Student: What is the target?

Tutor: It is an Actinomycetes protein of the colicin/pyocin immunity family, possibly a single domain of it. The binder is a nanobody.

Student: Here are the starting sequences.

Target: MGAVQLSRTEAVALVQRIMDADYATEDEADGWLDRLDRALACPSGHVCDLIYWPPERELSADEVVEQAWAYRPIAL

Nanobody: QVQLQESGGGLVQAGGSLRLSCTASGRTFSPPVMGWFRQAPGKEREFVATVRMRSGSTDYADSVKGRFTISRDNAKNTVYLQMNSLKPEDTAVYYCAAGGFRLGRTEEDYKYWGQGTQVTVSS

Here is the predicted structure of the unmutated complex.
């Protein structure tokens, strides 16, 4: 897959803004989630699931990015 | 583990009312969008209503407009469906659904689903 468009630090900041509801509209937040999914090579909706439907416990923004990164297939 | 739990289903006479509830358990953050679908016997599951949990923006299927009202309580991670002027054709299993930020009318817009609650409207 292609290179990530966001740095790890930028991705964490964006996730934190979503968690803090620091967005003007739901459509804006949806766009940020789409960008995060693409930058972290995740399926559509994956970052949203980690924020709102985590499998075990609620995650920090840093943990969301870390787990989204771990979803990636092993590079060959 | 996070689950959607519906309640409030039952038997009611035509013209009556019921209020359905659905709670997302085990979460601090409300899902961005929650909604209701229903499936009558022998039919495909169909959209009923949806709401954006923060803004409260709503959308309804034409068949229920003016009779059903969707609302939410973000503090309780709960969505409600107030069903008035019920008709026998409203008889179905009603499913709670939760998804991302799109206010969608199709099953593909929703990631998580409850197990359903039966609503039966008698003549």
């Amino acid at each position: 897959m292609g290179a990530v468009q966001l740095s790890r630090t930028e991705a964490v900041a964006l996730v934190q803004r979503i968690m803090d509801a620091d967005y003007a509209t739901e459509d804006e937040a949806d766009g940020w989630l789409d960008r995060l999914d693409r930058a972290l090579a995740c399926p559509s909706g994956h970052v949203c699931d980690l924020i709102y439907w985590p499998p075990e416990r609620e995650l920090s923004a840093d943990e969301v990015v870390e787990q989204a990164w771990a979803y990636r297939p092993i590079a060959l | 583990q996070v689950q959607l739990q519906e309640s409030g289903g039952g038997l009611v006479q035509a013209g009556g009312s019921l209020r359905l509830s659905c709670t997302a358990s085990g979460r601090t953050f409300s899902p961005p969008v929650m909604g209701w679908f229903r499936q009558a016997p022998g039919k495909e599951r169909e959209f009923v209503a949806t709401v954006r949990m923060r803004s409260g923006s709503t959308d309804y299927a034409d068949s229920v407009k003016g009779r059903f009202t969707i609302s939410r309580d973000n503090a309780k991670n709960t969505v409600y469906l107030q069903m008035n002027s019920l008709k026998p054709e409203d008889t179905a299993v009603y499913y709670c659904a939760a998804g991302g930020f799109r206010l969608g009318r199709t099953e593909e817009d929703y990631k998580y689903w409850g197990q359903g609650t039966q609503v039966t409207v008698s003549s």

Where is the site?

Tutor: It spans helical target residues, including M19, E26, D27, D30, D49, I51 and Y52, and loop residues such as Y23, W53 and E58. Numbering runs sequentially along each chain, without an antibody scheme. All structures and binding outcomes here are computed, and none has been checked by experiment.

Student: The first step is F29L, in the nanobody's CDR1. What happens?

Tutor: The design is predicted to bind better and becomes the running best. F29 lies against the target's M19 and Y52, whereas L29 lies against I51 and Y52. The binder's R54 also gains contact with target A21. Leucine keeps the position hydrophobic, and its smaller, branched shape may fit this patch more comfortably.

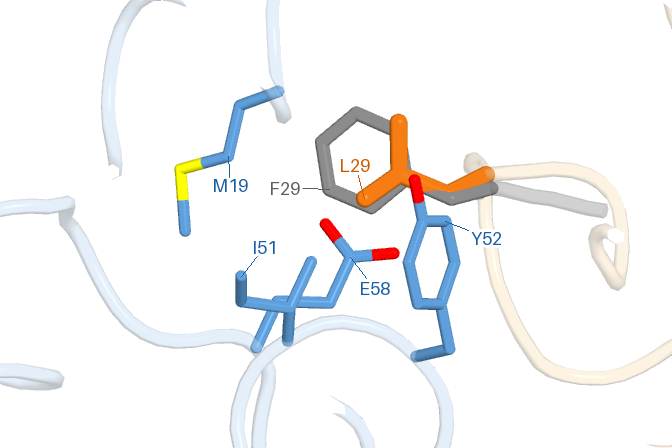
F29L near target M19, I51 and Y52, with the old side chain gray, the new one orange and target residues blue. Throughout, dashed lines are the polar contacts of just the one model drawn; the text follows the consensus of the predictions, so the two can differ.

Student: What about F101L, in CDR3?

Tutor: That one is predicted to bind worse, so F101 stays. Its ring nestles among the target's Y23, E26, A29, D30, L33 and Y52. Leucine yields no reliable model of the complex, so its contacts are unknown, but it may be too small to fill that space.

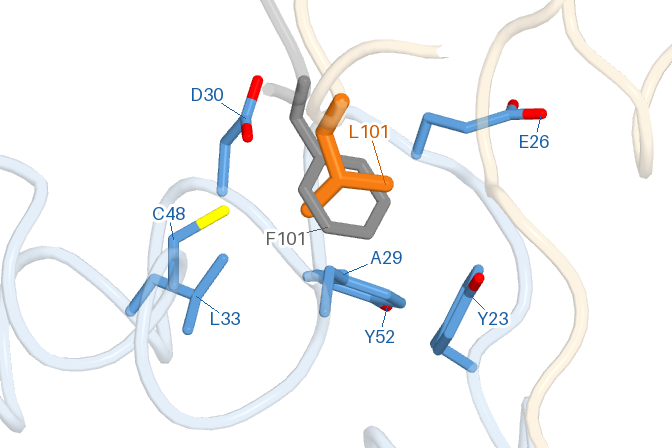
F101L among target Y23, E26, A29, D30, L33 and Y52.

Student: And R54W, in CDR2?

Tutor: Predicted binding is far worse, and the replacement is dropped. R54 hydrogen-bonds to the backbone of target A21 and rests against A21 and Y23. With tryptophan, the binder cannot be placed with confidence. A bulky, rigid ring probably cannot follow the path of a slender, flexible side chain to that backbone.

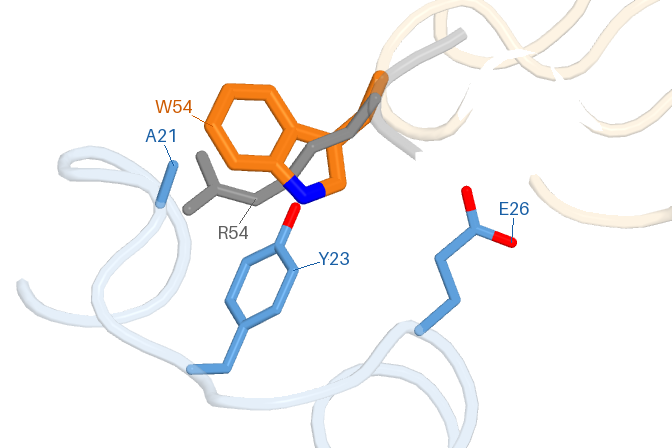
R54W beside target A21, Y23 and E26.

Student: How does R52S, also in CDR2, fare?

Tutor: It is predicted to bind far worse than the running best. R52 lies along the target's E26 and forms a salt bridge with D27. Serine leaves the docking uncertain, plausibly because it has neither the reach nor the positive charge to engage this acidic stretch.

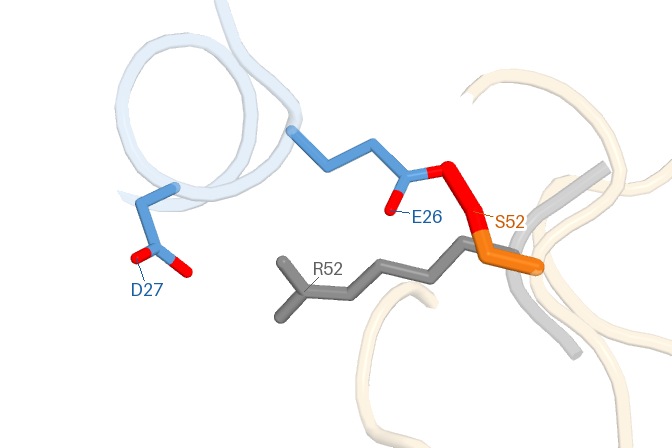
R52S beside target E26 and D27.

Student: What does P32Y do in CDR1?

Tutor: The prediction is for far worse binding, so proline remains. P32 sits against the target's Y52, and no dependable arrangement emerges with tyrosine. The larger ring may crowd the interface, or the loop may need proline's constrained backbone.

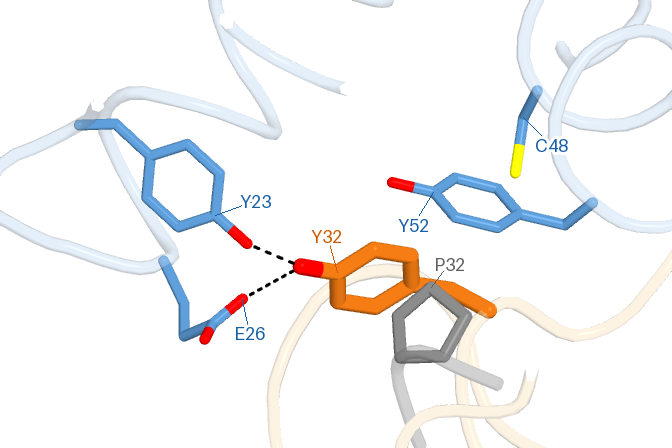
P32Y near target Y23, E26, C48 and Y52.

Student: Next is Y112R, in CDR3.

Tutor: This design is predicted to bind better and takes over as the running best, carrying F29L with it. Both tyrosine and arginine lean on the target's W53, so the contacts alone don't explain the gain. Arginine can form a cation–π interaction with tryptophan, and its charge may suit this acidic target, but both ideas are inferences.

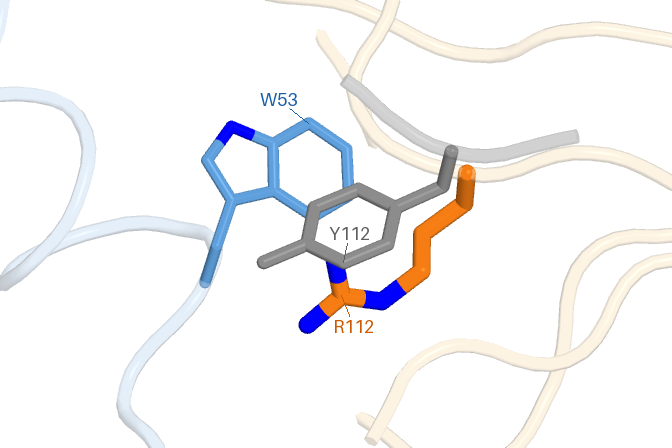
Y112R beside target W53.

Student: What about its neighbor, with K111D?

Tutor: Binding is predicted to be worse, and lysine is retained. K111 forms a salt bridge with target D49 and touches W53. Aspartate still touches W53 and adds a hydrogen bond to it, but puts a negative charge close to D49. Repulsion between the two is a likely cost.

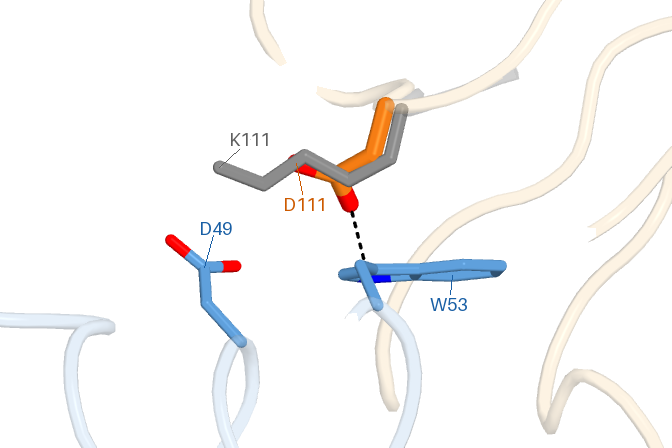
K111D beside target D49 and W53.

Student: And P31L, in CDR1?

Tutor: It is predicted to bind better, so it joins F29L and Y112R in the running best. Proline and leucine both contact the target's W53, while the binder's R54 loses its hydrogen bond to the A21 backbone. Leucine might cover the tryptophan more fully or let the loop relax, though the contacts don't establish why it helps.

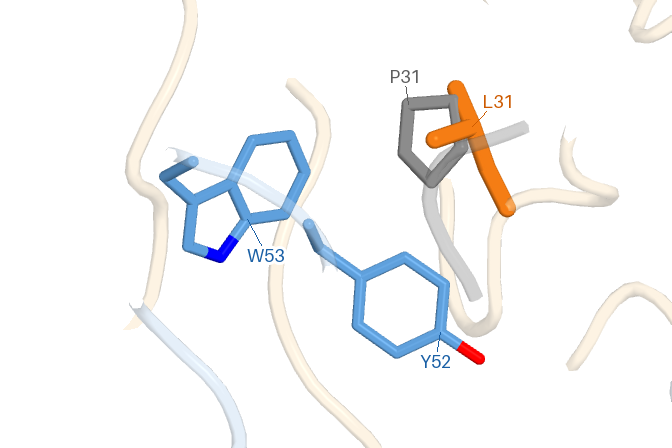
P31L near target Y52 and W53.

Student: What happens with P32W?

Tutor: The result is far worse predicted binding, and it is discarded. Where proline fits against target Y52, tryptophan gives no trustworthy binding geometry. As with tyrosine, added bulk or altered loop shape could be responsible.

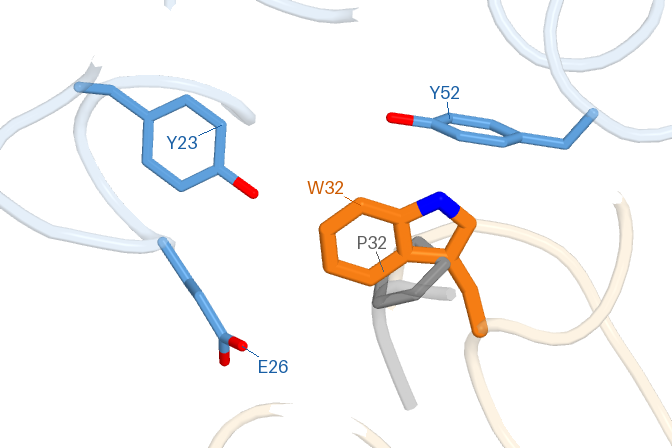
P32W near target Y23, E26 and Y52.

Student: How about K111N?

Tutor: It is predicted to bind about as well, so the running best keeps K111. Asparagine gives up the salt bridge to target D49, keeps touching W53 and hydrogen-bonds to it. Aspartate makes those same W53 contacts yet fares worse. The comparison suggests that the salt bridge is replaceable and that negative charge is what this position tolerates poorly.

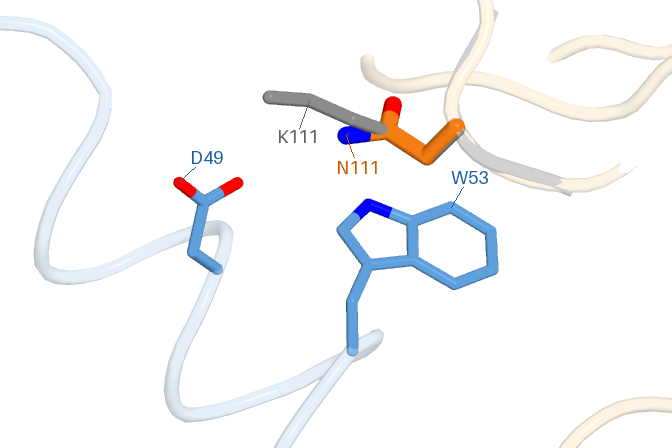
K111N beside target D49 and W53.

Student: And P32F?

Tutor: This is predicted to bind far worse, so P32 stays against target Y52. The model again finds no convincing placement. Phenylalanine lacks tyrosine's hydroxyl and tryptophan's ring nitrogen, so those polar groups are unlikely to be the cause. All three replacements add a large ring and remove proline, and those effects cannot be separated here.

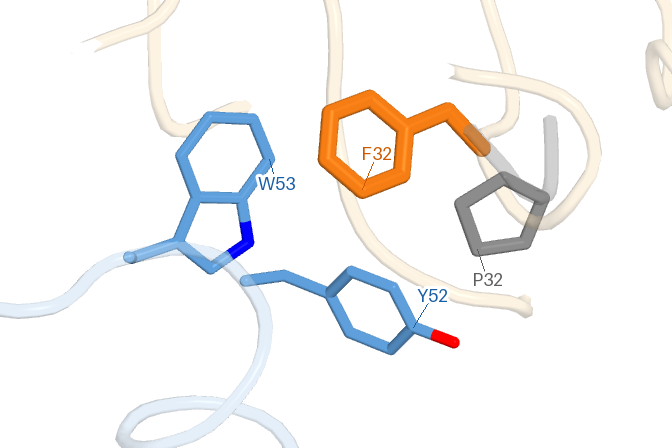
P32F near target Y52 and W53.

Student: What does G26N do in the nanobody's CDR1?

Tutor: Predicted binding is essentially unchanged, and glycine is kept. Either residue only grazes the target's E58. The binder's T28 gains contact with E58, without evident benefit. Position 26 seems too peripheral for the added amide to matter.

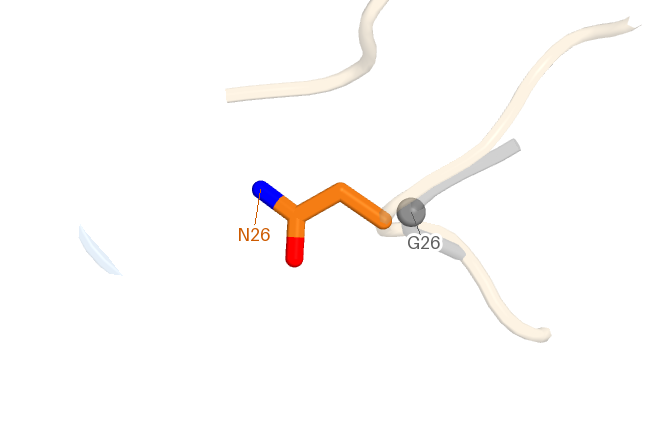
G26N, with no target residue close enough to be drawn.

Student: What about R54K?

Tutor: The two designs are predicted to bind about equally, so arginine stays. In the running best, R54 lies against target Y23 and E26, hydrogen-bonds to the Y23 backbone, and bonds to E26 through its own backbone. Lysine keeps those hydrogen bonds and the Y23 contact, lies less closely against E26, and adds a bond to the A21 backbone. Binder T28 also picks up contact with E58. Set beside the tryptophan result, this suggests that a long, flexible, positively charged donor suits the position.

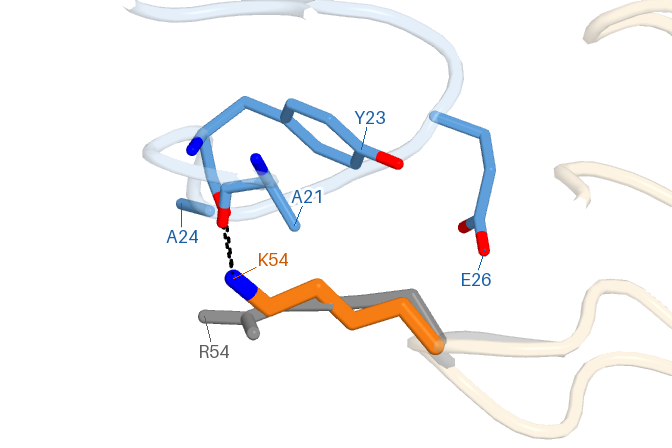
R54K beside target A21, Y23, A24 and E26.

Student: How does L29R fare?

Tutor: It is predicted to bind worse, and leucine remains. By now L29 touches the target's M19 as well as I51 and Y52. Arginine keeps M19 and hydrogen-bonds to the backbone of target L59, but leaves I51 and Y52. The binder's F101 also loses a contact it has acquired with target I18. The new hydrogen bond apparently does not repay the lost hydrophobic packing.

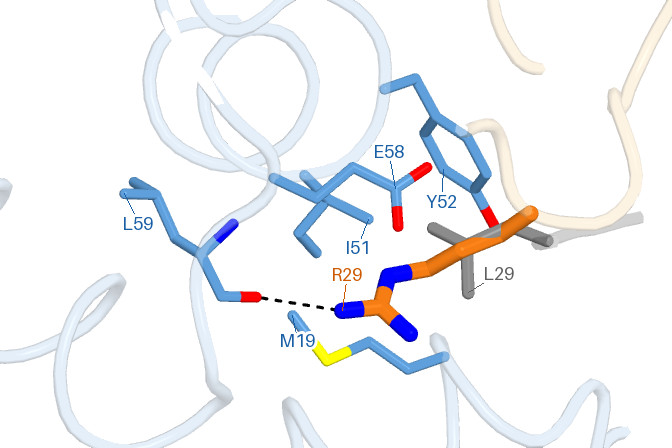
L29R near target M19, I51, Y52, E58 and L59.

Student: And G100V, in CDR3?

Tutor: Worse binding is predicted, so it is not carried forward. G100 just brushes the target's C48 and W53. Valine presses against C48, Y52 and W53, while the neighboring binder residue F101 loses contact with I18. More contact need not mean a better fit: valine may wedge the surfaces apart or restrict a bend that glycine allows.

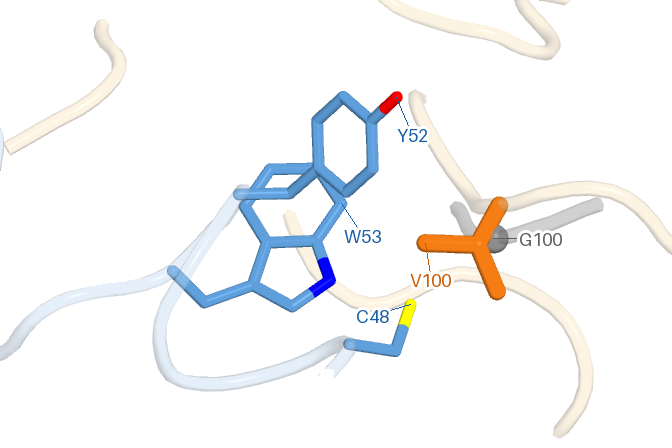
G100V beside target C48, Y52 and W53.

Student: What happens with G26D?

Tutor: Predicted binding stays about the same, and the running best is unchanged. Like glycine and asparagine, aspartate only skims target E58, perhaps too distantly for repulsion to count. F101 loses its I18 contact here too, so that loss alone is unlikely to explain the L29R and G100V results.

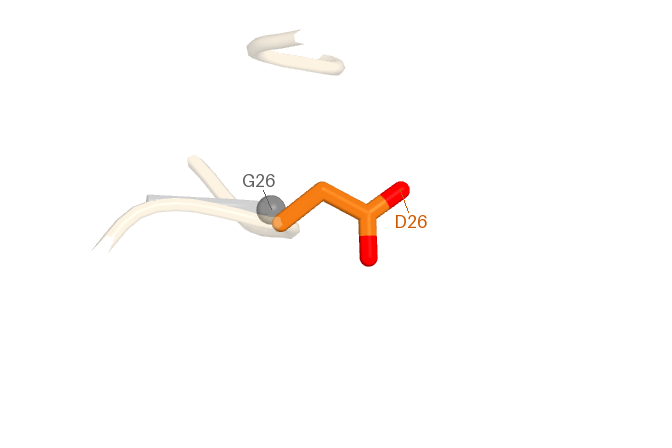
G26D, with no target residue close enough to be drawn.

Student: Which design is best overall?

Tutor: The one carrying F29L, P31L and Y112R. It is predicted to bind far better than the starting nanobody, though confidence in its modelled interface is only moderate.

Its sequence is: QVQLQESGGGLVQAGGSLRLSCTASGRTLSLPVMGWFRQAPGKEREFVATVRMRSGSTDYADSVKGRFTISRDNAKNTVYLQMNSLKPEDTAVYYCAAGGFRLGRTEEDYKRWGQGTQVTVSS

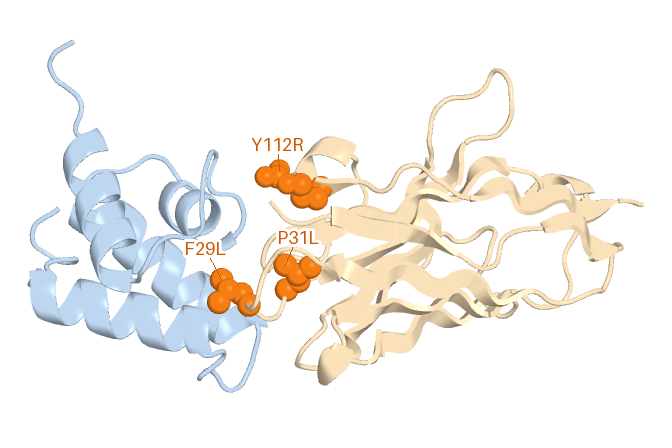
The final complex, with the target pale blue, the binder pale orange and the side chains that differ from the start as orange spheres.

Student: So what does this target want from a binder?

Tutor: The predictions favor well-fitted packing around the target's Y52 and W53. On the binder, that means leucine at 29 against M19, I51 and Y52, proline at 32 against Y52, and leucine at 31 and arginine at 112 against W53. They also favor phenylalanine at 101, reaching between Y23, L33 and Y52, with glycine beside it at 100.

Along the target's acidic helix and the adjoining loop, they favor long, positively charged side chains: arginine at 52 for D27, and arginine or lysine at 54 for the backbone around Y23. Binder S55 and R102 also pair with E26 and D30, though no step tests them. Position 111 accepts lysine or asparagine, and position 26 is indifferent to the replacements tried.

The predictions argue against aromatic rings at 32, tryptophan at 54, shrinking 52 or 101, adding bulk at 100, putting arginine in the hydrophobic contact at 29, and placing a negative charge at 111 beside the target's D49.